Designing an antibody against ribosomal protein S8

The target is Prototheca ribosomal protein S8, a component of the small ribosomal subunit. Its modelled site spans several strands, an adjoining loop and one side of a helix.

Target sequence: MSSSLTKFQTAIITLKNNLSIKKKLYVLPYTKLIKTTLILAQNAGFIRNVLVVKLSKTKKIILYKQKYVKNKSLINNIVFYSKPGKRFYIKKKNIKNLPNRQITTYILSTNKGVLTDEEAILKNVGGELLISFN

Starting antibody Fv: VH: QVQLQQPGADLVRPGVSVKLSCKASGYDFTDYLMNWVKQRPGQGLEWIGMIVPEYDEVRLSQKFKDKATLTVDKSSSTAYMQLSSPTSEDSAVYYCARFDVTYQSFDYWGQGTLVTVSA VL: DIVLTQSPASLTVSLGQRATISCRASKSLYFPNYNYLEWYQQKPGQPPKLLIYRASNLASGIPARFSGSGSRTDFTLTINPVEADDVATYYCQQTRSFPFTFGGGTKLEIK

All structures and binding effects here are computed, not measured. H: and L: mark the antibody's heavy and light chains, each numbered sequentially, and target residues have no prefix. Each variant is made from and compared with the baseline, the best design so far.

Problem: True or false: L:p.Pro32Asn, in CDR-L1, weakens predicted binding.

Solution: False, it strengthens it, and this variant becomes the baseline. Proline rests against Ile39 on the helix, whereas the asparagine amide hydrogen-bonds to Asn43. That bond may outweigh those lost from L:Asn33 to Asn43 and from L:Tyr36 to Asn49.

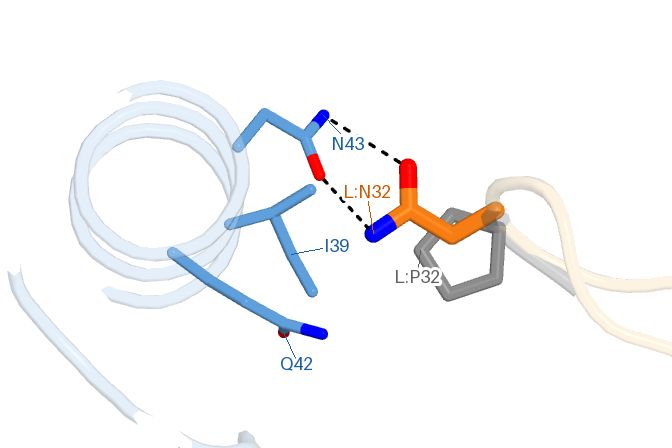
L:p.Pro32Asn beside Ile39, Gln42 and Asn43, with the old side chain gray, the new one orange and target residues blue. Each close-up shows one of several predicted models, with close polar atoms joined by dashes; the text counts only contacts that most of the models share.

Problem: Would H:p.Glu57Trp/L:p.Asn32Gln disrupt binding?

Solution: Yes, predicted binding weakens, so the baseline stays. In CDR-H2, tryptophan reaches Val27 but gives up glutamate's salt bridge with Lys59. The longer glutamine lies against Ile39 instead of bonding to Asn43. Either lost polar contact could be responsible.

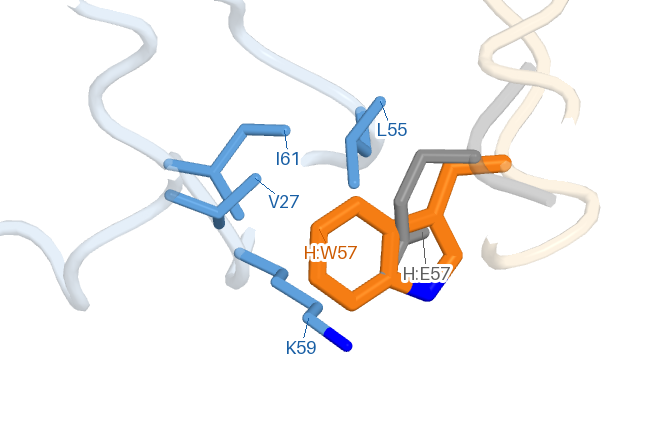
H:p.Glu57Trp with Val27, Leu55, Lys59 and Ile61.

Problem: Can I order H:p.Phe99Lys, in CDR-H3, without worrying about losing binding?

Solution: No, binding is expected to drop sharply. Phenylalanine sits against Leu51, a hydrophobic neighbor that probably suits a charged lysine poorly. The variant cannot be placed reliably on the target, so its contacts are unknown.

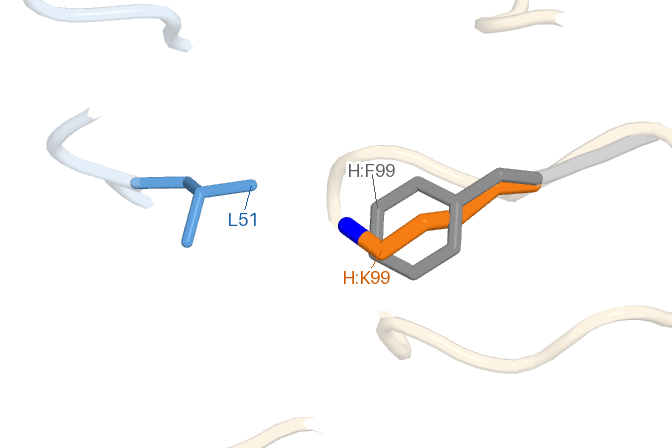
H:p.Phe99Lys near Leu51, with the variant laid onto the baseline's pose.

Problem: Classify H:p.Thr30Leu, in CDR-H1, as affinity-enhancing, affinity-reducing or neutral.

Solution: It is predicted to be about neutral and is not kept. Threonine's hydrogen bond to Lys23 gives way to a glancing contact with Leu25. Elsewhere, H:Asp31 loses its bond to the Lys24 backbone while L:Tyr36 regains one to Asn49, perhaps compensating.

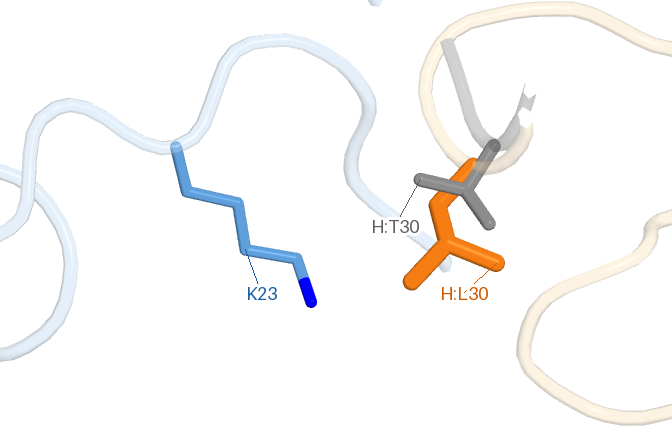
H:p.Thr30Leu beside Lys23.

Problem: What is the net effect of altering the baseline with H:p.Val52Ile/H:p.Val101Leu?

Solution: A net gain in predicted binding, and both changes carry forward. In CDR-H2, isoleucine keeps valine's contact with Leu63. In CDR-H3, leucine retains contacts with Leu25, Leu51 and Lys65 and the hydrogen bond from its own backbone to Asn49, while adding packing against Asn49, Leu63 and Tyr64. Better filling of this largely hydrophobic patch is plausible, though neither change is tested alone.

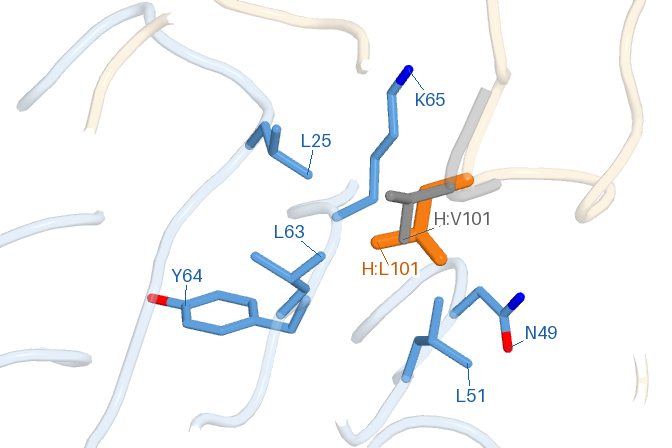
H:p.Val101Leu among Leu25, Asn49, Leu51, Leu63, Tyr64 and Lys65.

Problem: If H:p.Tyr32Asn/L:p.Asn32Met were the only difference from the baseline, would binding remain the same?

Solution: No, it is predicted to decrease greatly. At H:32, in CDR-H1, both residues merely graze Leu25 and Lys65. Methionine, lacking an amide, trades the Asn43 hydrogen bond for contact with Ile39. Bonds from H:Asp31 to Lys65 and from H:Tyr55 to the Val27 backbone also vanish, so the cost may be spread out.

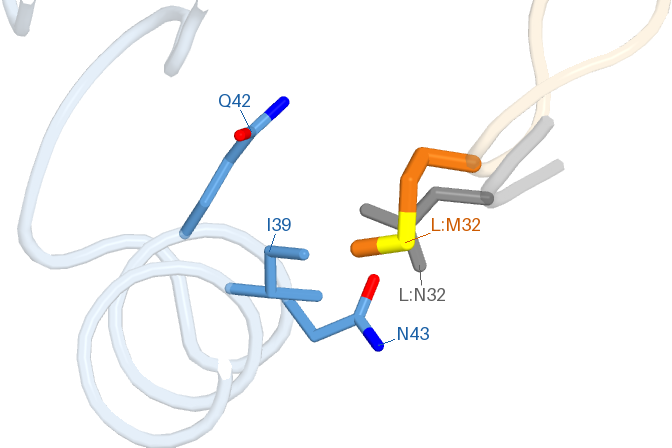
L:p.Asn32Met with Ile39, Gln42 and Asn43.

Problem: True or false: H:p.Tyr32Glu/H:p.Gln104Asn makes the antibody a weaker binder.

Solution: True, modelled binding is weaker. Glutamate forms a salt bridge with Lys65, which tyrosine only brushes, and the shorter amide at H:104, in CDR-H3, still bonds to Asn49. However, H:Thr30 and H:Asp31 between them lose hydrogen bonds to Lys23, Lys24 and Lys65. A new salt bridge may not repay disturbing its neighbors.

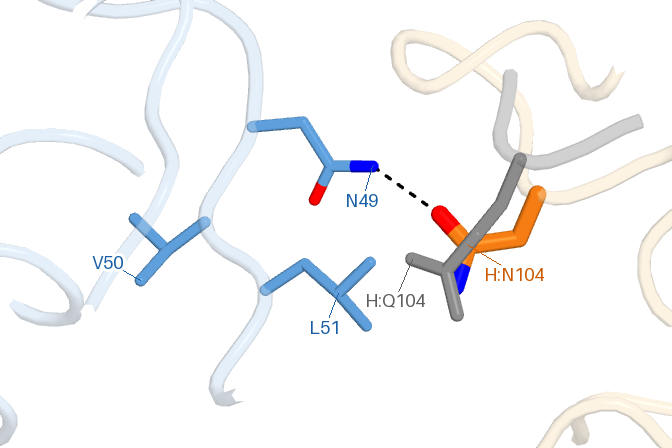
H:p.Gln104Asn beside Asn49, Val50 and Leu51.

Problem: Would L:p.Asn32Pro, which restores the starting residue, disrupt binding?

Solution: Yes, computed binding falls. Proline has no side-chain group for hydrogen bonding and only skims Asn43. L:Asn33 picks up a bond to Asn43, but L:Phe31 leaves Ile39. This single change again supports asparagine at L:32.

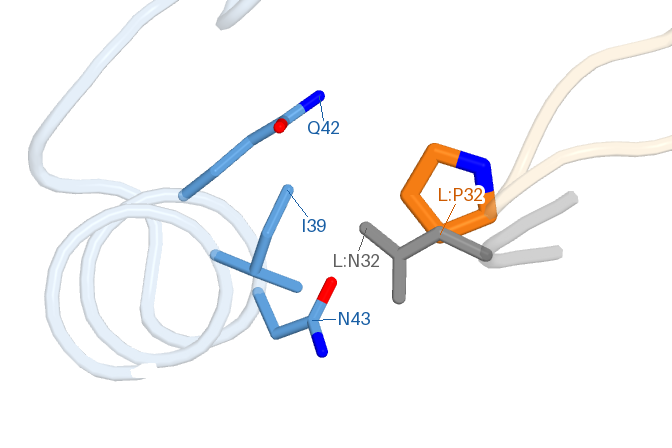
L:p.Asn32Pro with Ile39, Gln42 and Asn43.

Problem: Can I order H:p.Leu101Asp without worrying about losing binding?

Solution: No, a large drop is predicted. Aspartate keeps the backbone bond to Asn49 and gains a salt bridge with Lys65, but abandons Leu25, Leu51, Leu63 and Tyr64. A short, charged side chain seems a poor replacement for that hydrophobic packing.

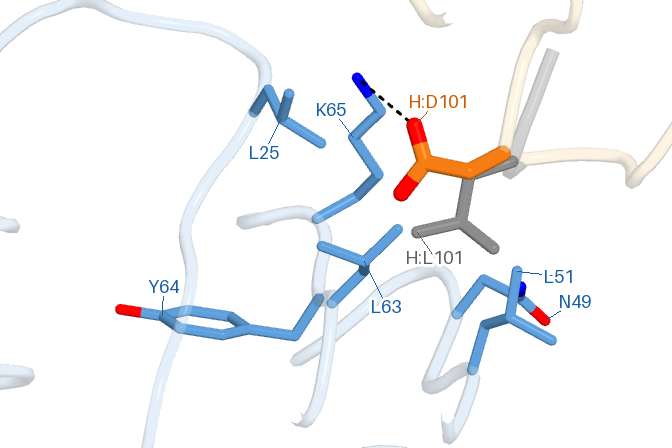
H:p.Leu101Asp among Leu25, Asn49, Leu51, Leu63, Tyr64 and Lys65.

Problem: Classify H:p.Asp100Leu, in CDR-H3, as affinity-enhancing, affinity-reducing or neutral.

Solution: Affinity-reducing, by prediction. Aspartate pairs with the charge of Lys65, which leucine hardly reaches. A new hydrogen bond from H:Thr102 to Lys65 apparently cannot make up the loss. An acid thus seems to suit H:100, unlike its neighbor H:101.

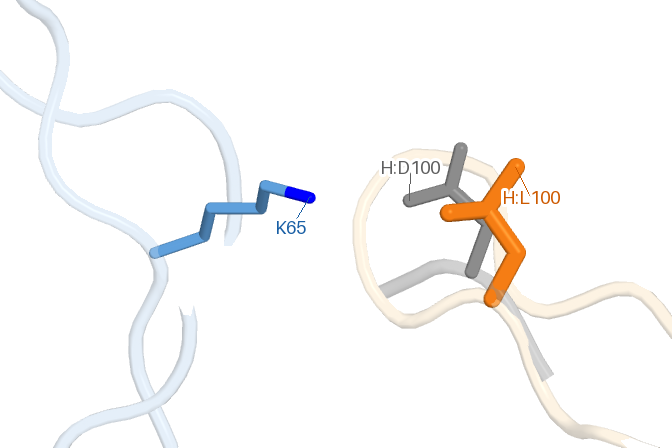
H:p.Asp100Leu beside Lys65.

Problem: What is the net effect of altering the baseline with L:p.Asn33Arg/L:p.Phe98Pro?

Solution: A net gain in modelled binding, making this the baseline. Arginine lies against Asn43, which L:Asn33 only grazes, and neighboring L:Asn32 adds contact with Ile39 and a hydrogen bond to Gln42. In CDR-L3, proline keeps phenylalanine's contact with Val53 but not Leu51. A closer fit to the helix may explain the gain, but the changes' effects cannot be separated.

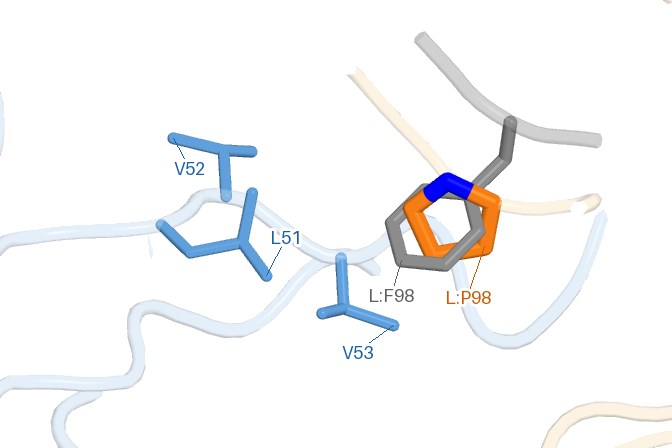
L:p.Phe98Pro with Leu51, Val52 and Val53.

Problem: If H:p.Arg59Glu/H:p.Leu101His were the only difference from the baseline, would binding remain the same?

Solution: No, it is expected to fall steeply. In CDR-H2, glutamate keeps arginine's bond to the Lys54 backbone and shifts its packing from Leu55 to Val53 and Lys54. Histidine touches the same residues as leucine, though its polar ring may suit them less. CDR-H1 also loses bonds to Lys23 and Lys24, leaving the cause uncertain.

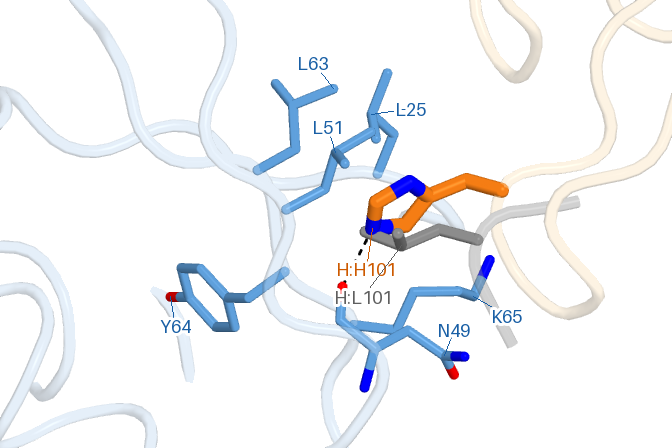
H:p.Leu101His among Leu25, Asn49, Leu51, Leu63, Tyr64 and Lys65.

Problem: True or false: H:p.Leu101Tyr makes the antibody a weaker binder.

Solution: True, predicted binding is far weaker. Tyrosine hydrogen-bonds to the backbones of Lys24, Leu25 and Tyr64 but loses leucine's packing against Asn49, Leu51 and Leu63. H:Tyr55 and L:Pro98 lose contacts too, suggesting that the bulky ring shifts the wider interface.

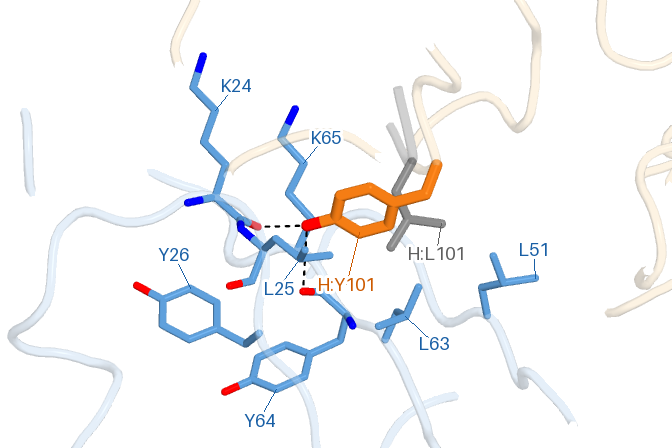
H:p.Leu101Tyr with Lys24, Leu25, Tyr26, Leu51, Leu63, Tyr64 and Lys65.

Problem: Would H:p.Arg59Thr disrupt binding?

Solution: No, computed binding looks undisturbed, and the baseline keeps arginine. Threonine touches Val53 rather than Leu55 and preserves the hydrogen bond to the Lys54 backbone. Neither length nor positive charge appears essential here.

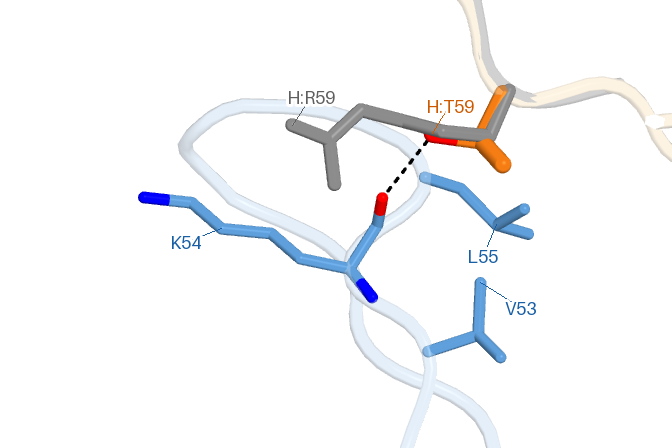
H:p.Arg59Thr beside Val53, Lys54 and Leu55.

Problem: Can I order H:p.Leu101Ile/L:p.Arg33Tyr without worrying about losing binding?

Solution: No, binding is predicted to drop. Isoleucine, which branches closer to the backbone, loses packing against Asn49 and Leu51. Tyrosine meets Asn43 as arginine does, but L:Asn32 lets go of Ile39 and Gln42. Either change could account for the loss.

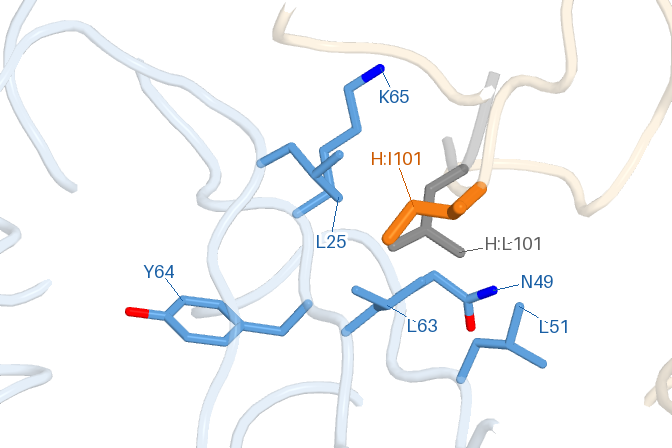
H:p.Leu101Ile among Leu25, Asn49, Leu51, Leu63, Tyr64 and Lys65.

Problem: Classify H:p.Asp31Ile/H:p.Leu101Phe as affinity-enhancing, affinity-reducing or neutral.

Solution: It is predicted to be strongly affinity-reducing. Isoleucine still touches Lys24 but forfeits aspartate's bond to that backbone and its salt bridge with Lys23. H:Asp28 and H:Thr30 lose Lys23 as well. Phenylalanine keeps leucine's contacts and adds Val50, so the broken polar network is a plausible cause, though the ring's bulk may contribute.

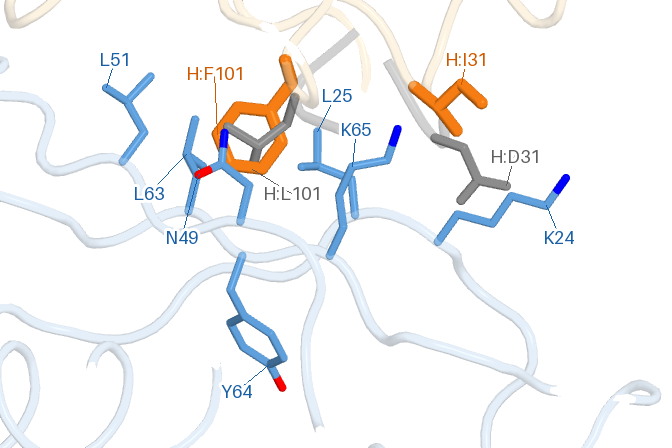
H:p.Asp31Ile/H:p.Leu101Phe with Lys24, Leu25, Asn49, Leu51, Leu63, Tyr64 and Lys65.

The best design overall carries H:p.Val52Ile/H:p.Val101Leu/L:p.Pro32Asn/L:p.Asn33Arg/L:p.Phe98Pro. Its predicted binding is far better than the starting antibody's, and its interface is modelled with confidence.

Final sequence: VH: QVQLQQPGADLVRPGVSVKLSCKASGYDFTDYLMNWVKQRPGQGLEWIGMIIPEYDEVRLSQKFKDKATLTVDKSSSTAYMQLSSPTSEDSAVYYCARFDLTYQSFDYWGQGTLVTVSA VL: DIVLTQSPASLTVSLGQRATISCRASKSLYFNRYNYLEWYQQKPGQPPKLLIYRASNLASGIPARFSGSGSRTDFTLTINPVEADDVATYYCQQTRSPPFTFGGGTKLEIK

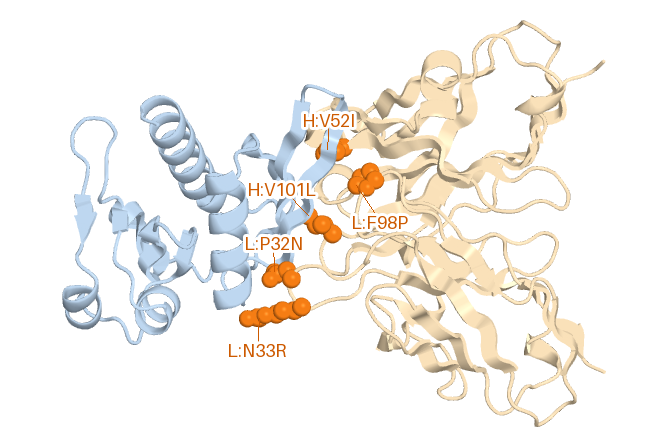
The whole final complex, with the target pale blue, the antibody pale orange and side chains that differ from the start as orange spheres.

The predictions favor a hydrophobic center on the target's strands. Leucine is the preferred residue among those tried at H:101, spanning Leu25, Leu51, Leu63 and Tyr64. Around it, H:Phe99 covers Leu51, H:Leu33 and H:Ile52 meet Leu63, and H:Met50 and L:Pro98 meet Val53.

At the rim, they favor polar partners: aspartate at H:100 for Lys65 and asparagine at L:32 for Gln42 and Asn43. Paired changes lend less direct support to acids at H:31 for Lys23 and H:57 for Lys59, and to arginine at L:33. There is some freedom at H:30, which tolerates leucine, and H:59, which tolerates threonine.

The predictions argue against lysine at H:99, aspartate or tyrosine at H:101 and, less certainly, other rings there. They also discourage trading the rim's salt bridges for nonpolar contact, or accepting a new bond at the expense of central packing.